# Editing a helical minibinder against a bacterial phosphoribosyltransferase domain

The target was a bacterial phosphoribosyltransferase domain-containing protein, or possibly one domain of it. Every structure and every effect on binding described here was computed, and none was measured.

Target sequence: MKKIDHYSWETIDLLTRQLASSIKEPFDAMVCVLRGGAVPGAILANELGIDLMMGMKVVQNGQISGVNKAGMAYEAEKAVIRVPLNDVSLAGKRVLVVDDVLDSGETAALVVEEVRRRGAVVVKLATLQVKTYSRFKPDYFVEETCNWIFYPWMSMRELGEMEERLQAPLRENRE

Starting design: SEEEERAREWVERLYRTIQTFKQRKANTIKYGLGSPEWLEDFHWIIRATEEAYAEAVAELERLQ

The predicted pose of the binder on its target:
């Protein structure tokens, strides 16, 4: 049963500090998945001593439909880069990719692939939460959940849209 | 009181968080690493955090 988990700024701060304490390896650079990844990212960059911080924006644009191996129809959201990384080399860098949550994994996979394409020698993924249905887990995370998440930086309009989608017919269960 | 001290600590942490965000934004500008959209998203996040800070300050004042 899906619901919306509400997080306060205080809880996000505590979770992010827990995440920082679990990271024992060094990094030279950070790539935040915008917009929500910037919040834990900025705190992590301070706690971990990472000065080189940049962002990448990925949106869901379009639908992918098909038939799975069991013959059942499915739909998925396609991840597309909206704001690419700056024209900067990551050759030889150890890069930490940060997002607020790992959902289906499509966004994370695209971002990690791009960071590797730019020459990074180590790429690790950190999130506050991971969805129980995700394709894979981050290298670092604090919590697992099957619920929708309302972060304190999101607007009341966004909350209203989430609430409407929870009341809608079952077509939304594809997430 | 414990409630007052917790509220004071929260105000302090939010203040530091805002300064961290501002410093990271400034560094991104200094080194030419951010896109215009990246800088706008950071501005939005700083504003949201400042609103949380104002609420925390009001709560601390209520407890005093």
């Amino acid at each position: 049963m899906k619901k919306i988990d509400h997080y306060s700024w205080e809880t996000i701060d505590l979770l992010t500090r827990q995440l920082a304490s679990s990271i024992k390896e060094p990094f030279d650079a950070m790539v935040c998945v915008l917009r929500g990844g910037a919040v834990p990212g900025a705190i992590l960059a301070n706690e971990l001593g990472i000065d080189l911080m940049m962002g990448m924006k990925v949106v869901q644009n379009g639908q992918i439909s098909g038939v799975n191996k069991a013959g059942m129809a499915y739909e998925a959201e396609k991840a597309v880069i909206r704001v690419p990384l700056n024209d900067v080399s990551l050759a030889g860098k150890r890069v930490l990719v940060v997002d607020d949550v790992l959902d289906s994994g499509e966004t994370a996979a695209l971002v990690v692939e791009e960071v590797r394409r730019r020459g990074a020698v180590v790429v690790k993924l950190a999130t506050l939460q991971v969805k129980t249905y995700s394709r894979f887990k981050p290298d670092y995370f604090v919590e697992e959940t099957c619920n929708w998440i309302f972060y304190p930086w999101m607007s009341m309009r966004e909350l209203g849209e989430m609430e409407e989608r929870l009341q809608a017919p079952l077509r939304e269960n594809r997430e | 009181s414990e409630e007052e001290e917790r509220a004071r600590e929260w105000v302090e942490r939010l203040y530091r968080t805002i300064q961290t965000f501002k410093q990271r934004k400034a560094n991104t500008i200094k080194y030419g690493l951010g896109s215009p959209e990246w800088l706008e998203d950071f501005h939005w996040i700083i504003r949201a955090t400042e609103e949380a800070y104002a609420e925390a300050v009001a709560e601390l004042e209520r407890l005093q």

The 64-residue binder had two helices joined by a short loop. On its first helix, Arg6 and Arg13 formed salt bridges with target Glu10 and Asp13, and Trp10 lay against target Trp9, Glu10 and Asp13. Further along, binder Thr20, Phe21 and Arg24 gathered around Ala42 on a target helix.

The backbone of the binder's loop hydrogen-bonded to target Asn86. On the second helix, Trp38 covered a patch that included target Met53 and Met54, Asp41 paired with target Arg35 and Lys57, and Thr49 and Ala52 rested on target Trp9. This design was the first running best.

## 1. Gly34 and Ala52

The candidate had asparagine in place of Gly34, a loop residue that grazed target Asn86, and methionine in place of Ala52, which rested on target Trp9. Once both were in the sequence, predicted affinity was lower, and neither was kept.

The new residues met the same partners, while binder Ile45 traded target Arg35 for Ala38. These contacts did not explain the loss or single out either edit.

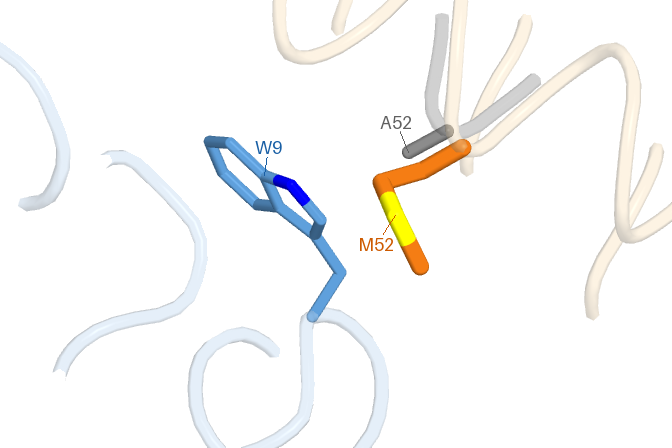
Methionine in place of binder Ala52 beside target Trp9, with the old side chain gray, the new one orange and the target blue. Throughout, dashed lines are the polar contacts of just the one model drawn; a bond that most other predictions lack is treated as absent in the text.

## 2. Tyr31

Alanine went in place of Tyr31, which ended the first helix and had no consistent contact with the target. Carrying this edit, the binder was predicted to bind worse than the running best, so it was set aside.

The complex could not be modelled reliably, which left no contacts to interpret.

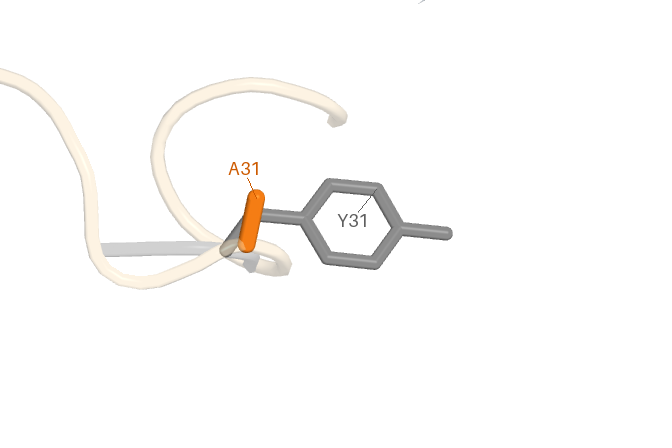
Alanine in place of binder Tyr31, with no target residue near enough to draw.

## 3. Gly32

The edit was aspartate in place of Gly32, whose backbone hydrogen-bonded from the loop to target Asn86. I called it neutral for predicted binding, and glycine stayed.

Asp32 only brushed Asn86, so the lost hydrogen bond apparently mattered little in this pose.

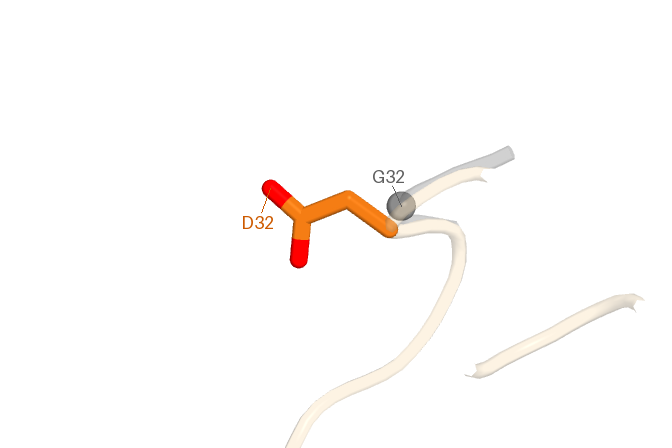
Aspartate in place of binder Gly32, with no target residue within drawing range.

## 4. Phe21

This candidate had leucine in place of Phe21, on the first helix, where the ring had lain against target Val39 and Ala42. My entry read: a large predicted improvement on the running best. The edit was carried forward.

Leu21 sat on target Ala38 and Ala42. Elsewhere, binder Arg13 gained a salt bridge with target Glu47, while binder Phe42 and Ile45 lost target Met53 and Val39, respectively. Small side chains leave this target helix with a shallow surface, which a compact aliphatic group probably fitted better than a rigid ring.

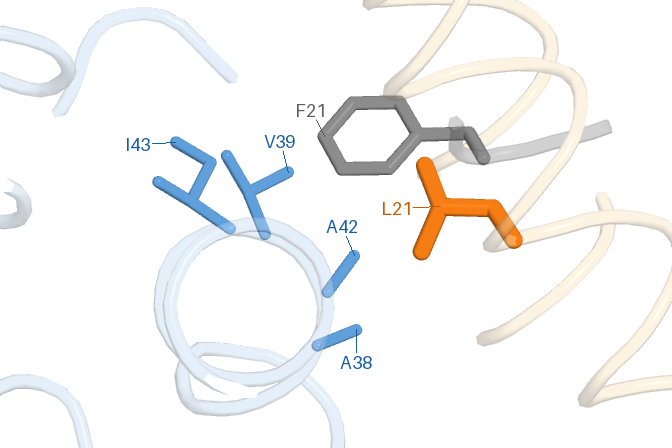
Leucine in place of binder Phe21, with target Ala38, Val39, Ala42 and Ile43.

## 5. Tyr31 and Trp38

Alanine in place of Tyr31 came with threonine in place of Trp38. The tyrosine had no regular partner, and the tryptophan, on the second helix, lay against target Leu34 and Gly55. Once both edits were in, predicted affinity was much higher, and the candidate became the running best.

The binder shifted on the target. Thr38 kept Leu34, while Ala31 met target Met54 and Val88 and hydrogen-bonded through its backbone to target Arg118. Binder Thr20 reached target Met53, and binder Arg24 reached target Cys32. Removing bulky rings may have let the helices settle closer. Ala31 alone had ranked worse in the starting design, and Thr38 was not tried alone, so neither could take sole credit.

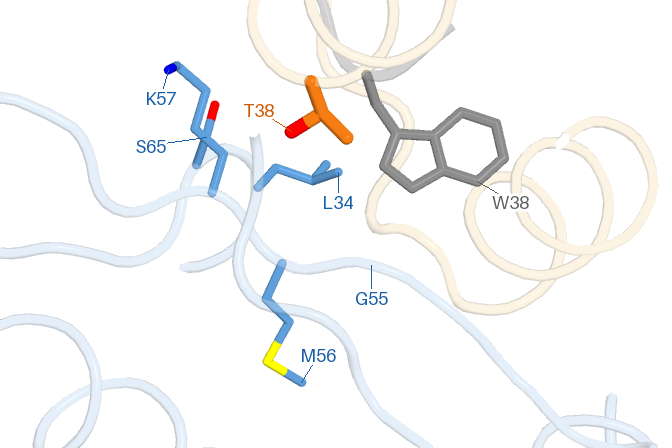
Threonine in place of binder Trp38, with target Leu34, Gly55, Met56, Lys57 and Ser65.

## 6. Leu21

Phenylalanine went back in place of Leu21, which sat on target Ala38 and Ala42. Carrying it, the binder was expected to bind far worse than the running best, and leucine stayed.

No dependable pose emerged. Together with candidate 4, this suggested that the ring was too bulky here, whichever way the binder sat.

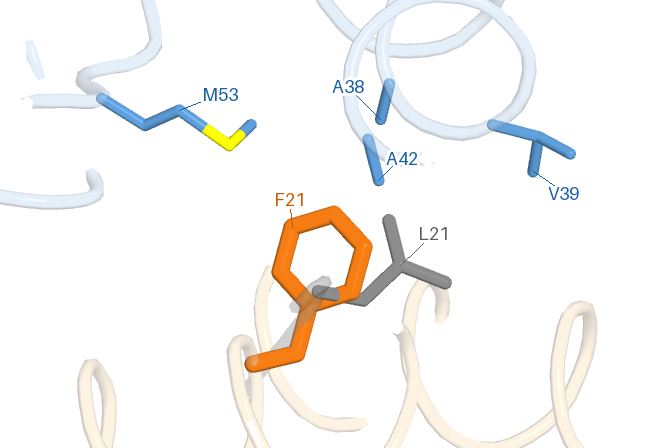
Phenylalanine in place of binder Leu21, with target Ala38, Val39, Ala42 and Met53.

## 7. Arg16

The edit was lysine in place of Arg16, a first-helix residue that leaned on target Asn46 and hydrogen-bonded to its backbone. I called it neutral for modelled binding, and arginine remained.

Lys16 kept the charge and the packing but not the hydrogen bond, which therefore seemed dispensable.

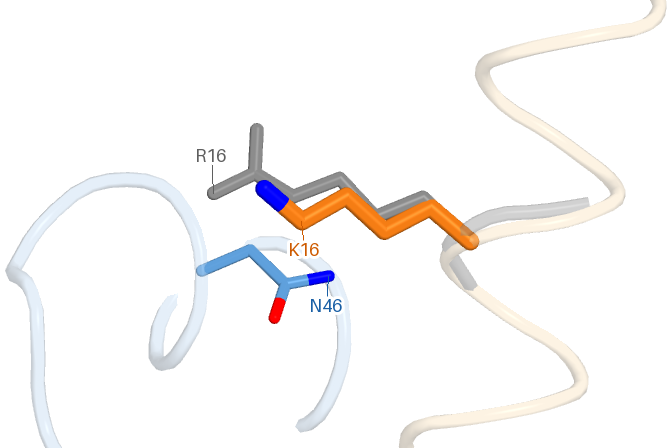
Lysine in place of binder Arg16, beside target Asn46.

## 8. Lys30

Isoleucine went in place of Lys30, which sat late in the first helix, formed a salt bridge with target Asp87 and touched target Val88. The entry was a predicted regression from the running best, so lysine stayed.

Ile30 still met Val88, but the salt bridge disappeared and binder Ala31 lost its own contact with that valine. Lysine probably suited this target loop by offering both a hydrocarbon stem for the valine and a charged tip for the aspartate.

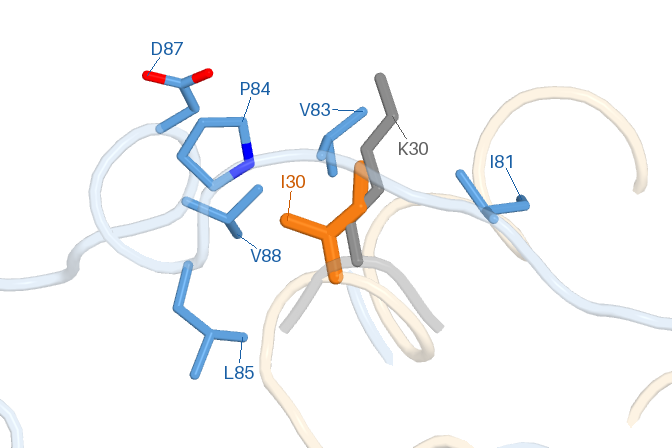
Isoleucine in place of binder Lys30, with nearby target residues including Asp87 and Val88.

## 9. Gly32 and Ala52

The candidate had asparagine in place of Gly32, which skimmed target Gly66, and glycine in place of Ala52, which rested on target Trp9. Once both were in the sequence, computed affinity was much lower, and both were dropped.

Asn32 grazed target Pro84 and Asn86, and Gly52 scarcely reached Trp9. Binder Thr20 and Arg24 lost target Met53 and Cys32, and binder Trp10 lost its hydrogen bond to target Glu10. Asparagine may have strained the loop, and glycine may have loosened the helix, but their effects could not be separated.

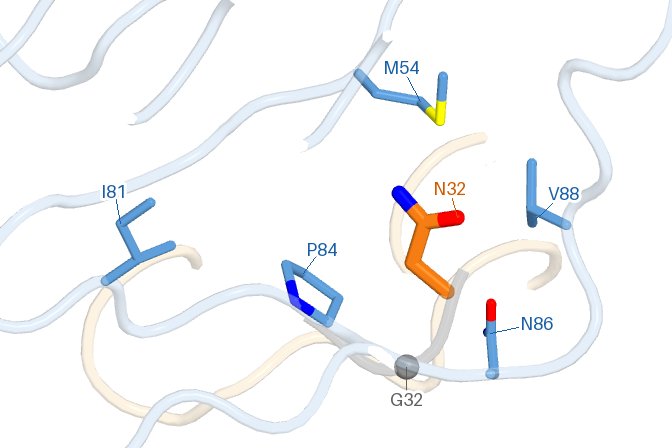
Asparagine in place of binder Gly32, with target Met54, Ile81, Pro84, Asn86 and Val88.

## 10. Ile45

Valine went in place of Ile45, a second-helix residue lying against target Arg35, Ala38 and Trp153. I judged it neutral for predicted binding, and isoleucine was retained.

The shorter Val45 held Arg35 and Ala38 but missed Trp153, suggesting that the extra reach added little.

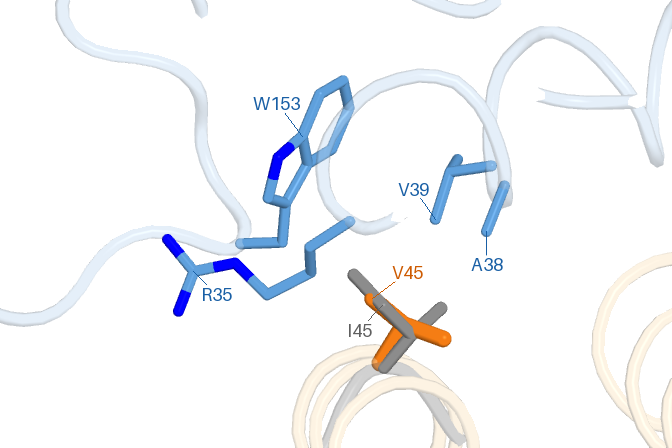
Valine in place of binder Ile45, with target Arg35, Ala38, Val39 and Trp153.

## 11. Gly32

The sole edit was alanine in place of Gly32, the loop residue in light contact with target Gly66. Carrying it, the binder was predicted to bind far worse than the running best, which stood.

Ala32 pressed on target Pro84 and the binder moved. Its Thr20 lost target Met53, and its Arg24 lost both target Cys32 and a hydrogen bond to the backbone of target Gly41. The pose adopted in candidate 5 probably needed glycine's small size or backbone freedom, although the starting pose had tolerated aspartate.

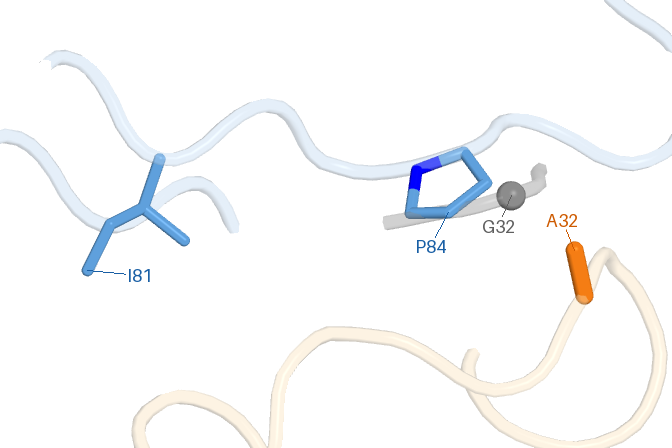
Alanine in place of binder Gly32, with target Ile81 and Pro84.

## 12. Arg24

Methionine went in place of Arg24, which reached from the first helix to target Cys32, Gly41, Met53 and Met54 and hydrogen-bonded to the Gly41 backbone. My entry read: a predicted improvement on the running best. The edit was carried forward.

Met24 nestled among target Cys32, Ala38, Ala42, Met53 and Met54. Binder Leu21 also gained target Val39, and binder Gln23 gained target Met53. A flexible, uncharged chain likely filled this nonpolar pocket without the cost of burying arginine's charge.

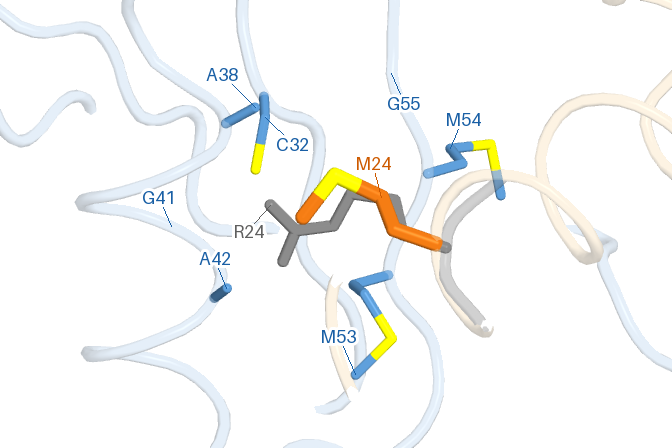
Methionine in place of binder Arg24, with target residues including Cys32, Ala38, Ala42, Met53 and Met54.

## 13. Thr20 and Ala26

The first helix received isoleucine in place of Thr20 and glutamate in place of Ala26. The threonine had touched target Ala42 and Met53 and hydrogen-bonded to target Asn46, while the alanine had no lasting contact. With both edits in, predicted affinity was about unchanged, and neither was kept.

Ile20 packed against the same residues, Glu26 stayed off the interface, and binder Arg16 gained a hydrogen bond to Asn46. That bond or the added packing may have offset the lost hydroxyl.

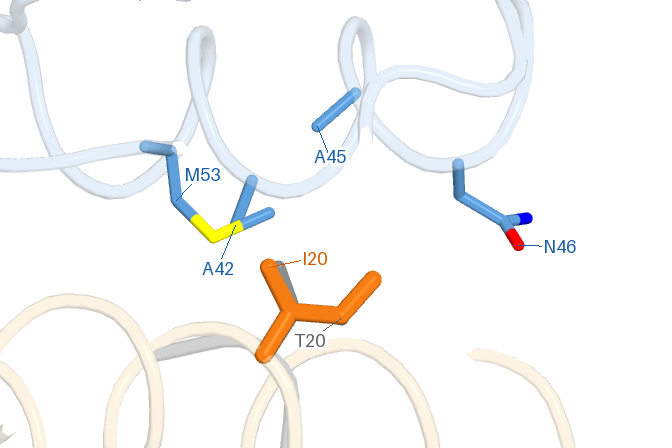
Isoleucine in place of binder Thr20, with target Ala42, Ala45, Asn46 and Met53.

## 14. Leu33

Glutamine went in place of Leu33, a loop residue lying against target Met56 and Arg118. Carrying it, the binder was expected to bind much like the running best, so leucine stayed.

Gln33 exchanged that packing for a hydrogen bond to Arg118, apparently an even trade.

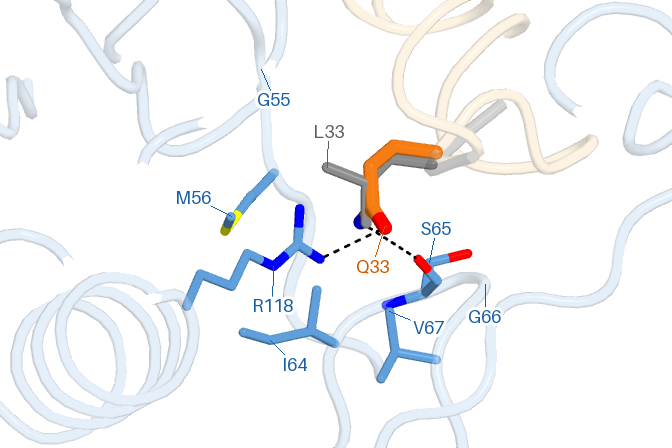
Glutamine in place of binder Leu33, with target residues including Met56, Ser65 and Arg118.

## 15. Leu21 and Pro36

The candidate had isoleucine in place of Leu21, which covered target Ala38, Val39 and Ala42, and valine in place of Pro36, which began the second helix without a regular target partner. I called the pair neutral for predicted binding, and neither went forward.

Ile21 kept Val39 and Ala42, and Val36 found no partner. Position 21 seemed to accept either aliphatic shape, in contrast to phenylalanine.

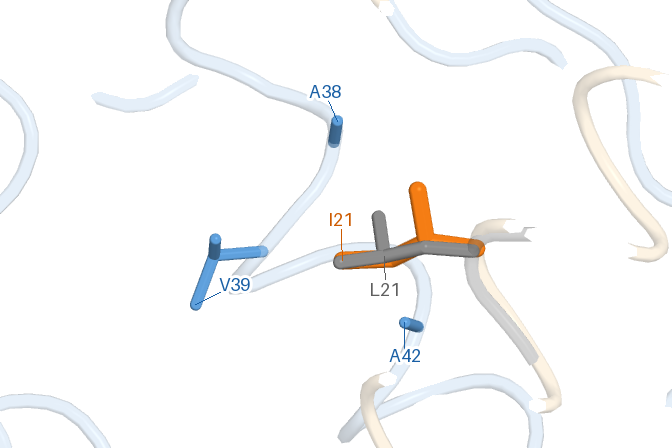
Isoleucine in place of binder Leu21, with target Ala38, Val39 and Ala42.

## 16. Trp10

Leucine went in place of Trp10, which lay across target Trp9, Glu10 and Asp13 and hydrogen-bonded to the glutamate. The entry was no appreciable predicted change from the running best, and tryptophan remained.

Leu10 touched only target Glu10. Binder Arg6 and Glu9 gained salt bridges with target Glu10 and Arg17, and binder Leu14 met target Trp9 as binder Ala48 left it. The neighbours may have compensated for the missing ring.

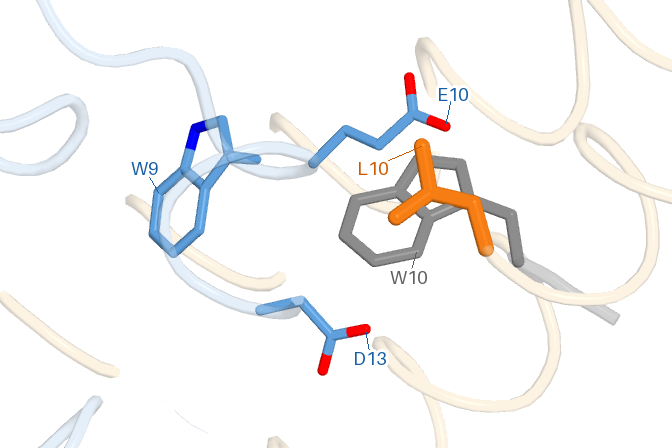
Leucine in place of binder Trp10, with target Trp9, Glu10 and Asp13.

## 17. Glu37

The edit was aspartate in place of Glu37, which sat early in the second helix, touched target Lys57 and hydrogen-bonded to target Ser65. Once it was in, modelled affinity was about the same, and glutamate stayed.

Asp37 made both contacts, so the shorter acid seemed to reach far enough.

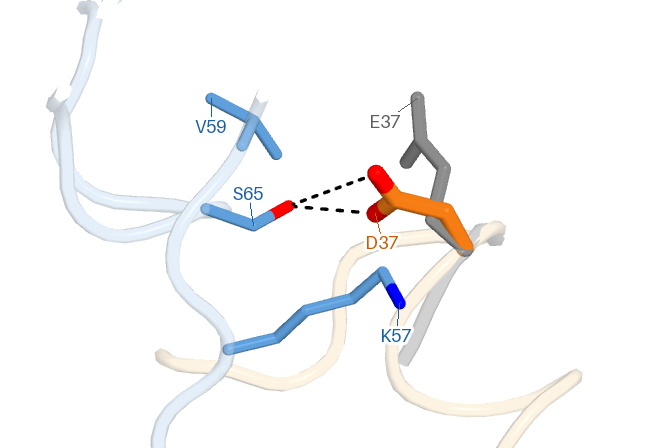
Aspartate in place of binder Glu37, with target Lys57, Val59 and Ser65.

## 18. Thr38 and Trp44

The second helix received valine in place of Thr38, which touched target Leu34, and asparagine in place of Trp44, which lay on target Arg35 and Ser155 and hydrogen-bonded to the backbone of target Trp153. Carrying both, the binder was predicted to bind about as well as the running best, and neither was adopted.

Val38, similar in shape to threonine, kept Leu34, though binder Asp41 lost it. Asn44 made no persistent contact. The tryptophan may have contributed little, or the valine may have masked its loss.

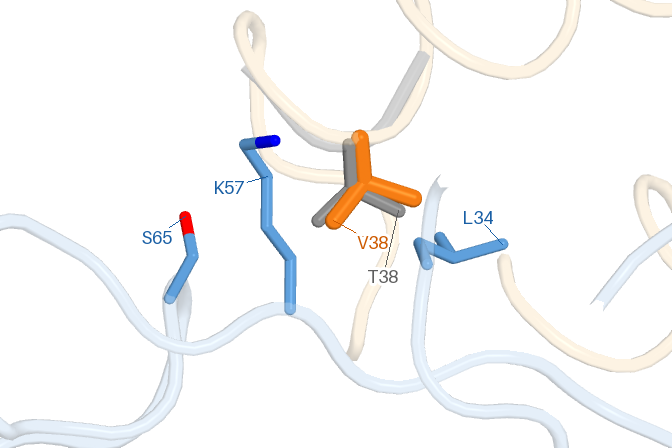
Valine in place of binder Thr38, with target Leu34, Lys57 and Ser65.

## The overall best and what this target wants

Candidate 12 was the overall best, with a confidently modelled interface and far better predicted binding than the start. It carried leucine in place of Phe21, methionine in place of Arg24, alanine in place of Tyr31 and threonine in place of Trp38.

Final design: SEEEERAREWVERLYRTIQTLKQMKANTIKAGLGSPETLEDFHWIIRATEEAYAEAVAELERLQ

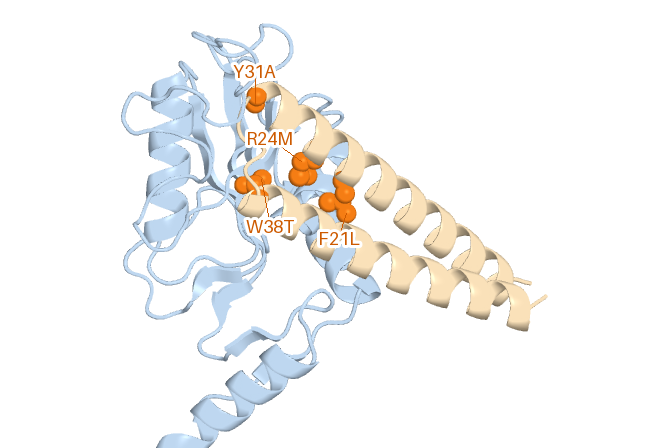
The final complex, with the target pale blue, the binder pale orange and the side chains that differ from the start as orange spheres.

The predictions favored a compact, nonpolar center. That meant leucine or isoleucine at binder position 21, against target Val39 and Ala42, and methionine at 24, among target Cys32, Met53 and Met54. They also favored small residues at binder positions 31 and 38 together, glycine at 32 in the resulting pose, and lysine at 30 facing target Asp87.

The surrounding positions were more forgiving. Conservative edits at binder positions 16, 37 and 45 changed predicted binding little, as did larger changes at 10 and 33 and, within paired edits, at 20 and 44.

The predictions argued against phenylalanine at 21, arginine in the pocket at 24, losing the salt bridge at 30, and adding a side chain at 32 once the binder had shifted. Both candidates that altered binder Ala52 ranked lower, but each carried another edit, so keeping alanine against target Trp9 was only the cautious choice.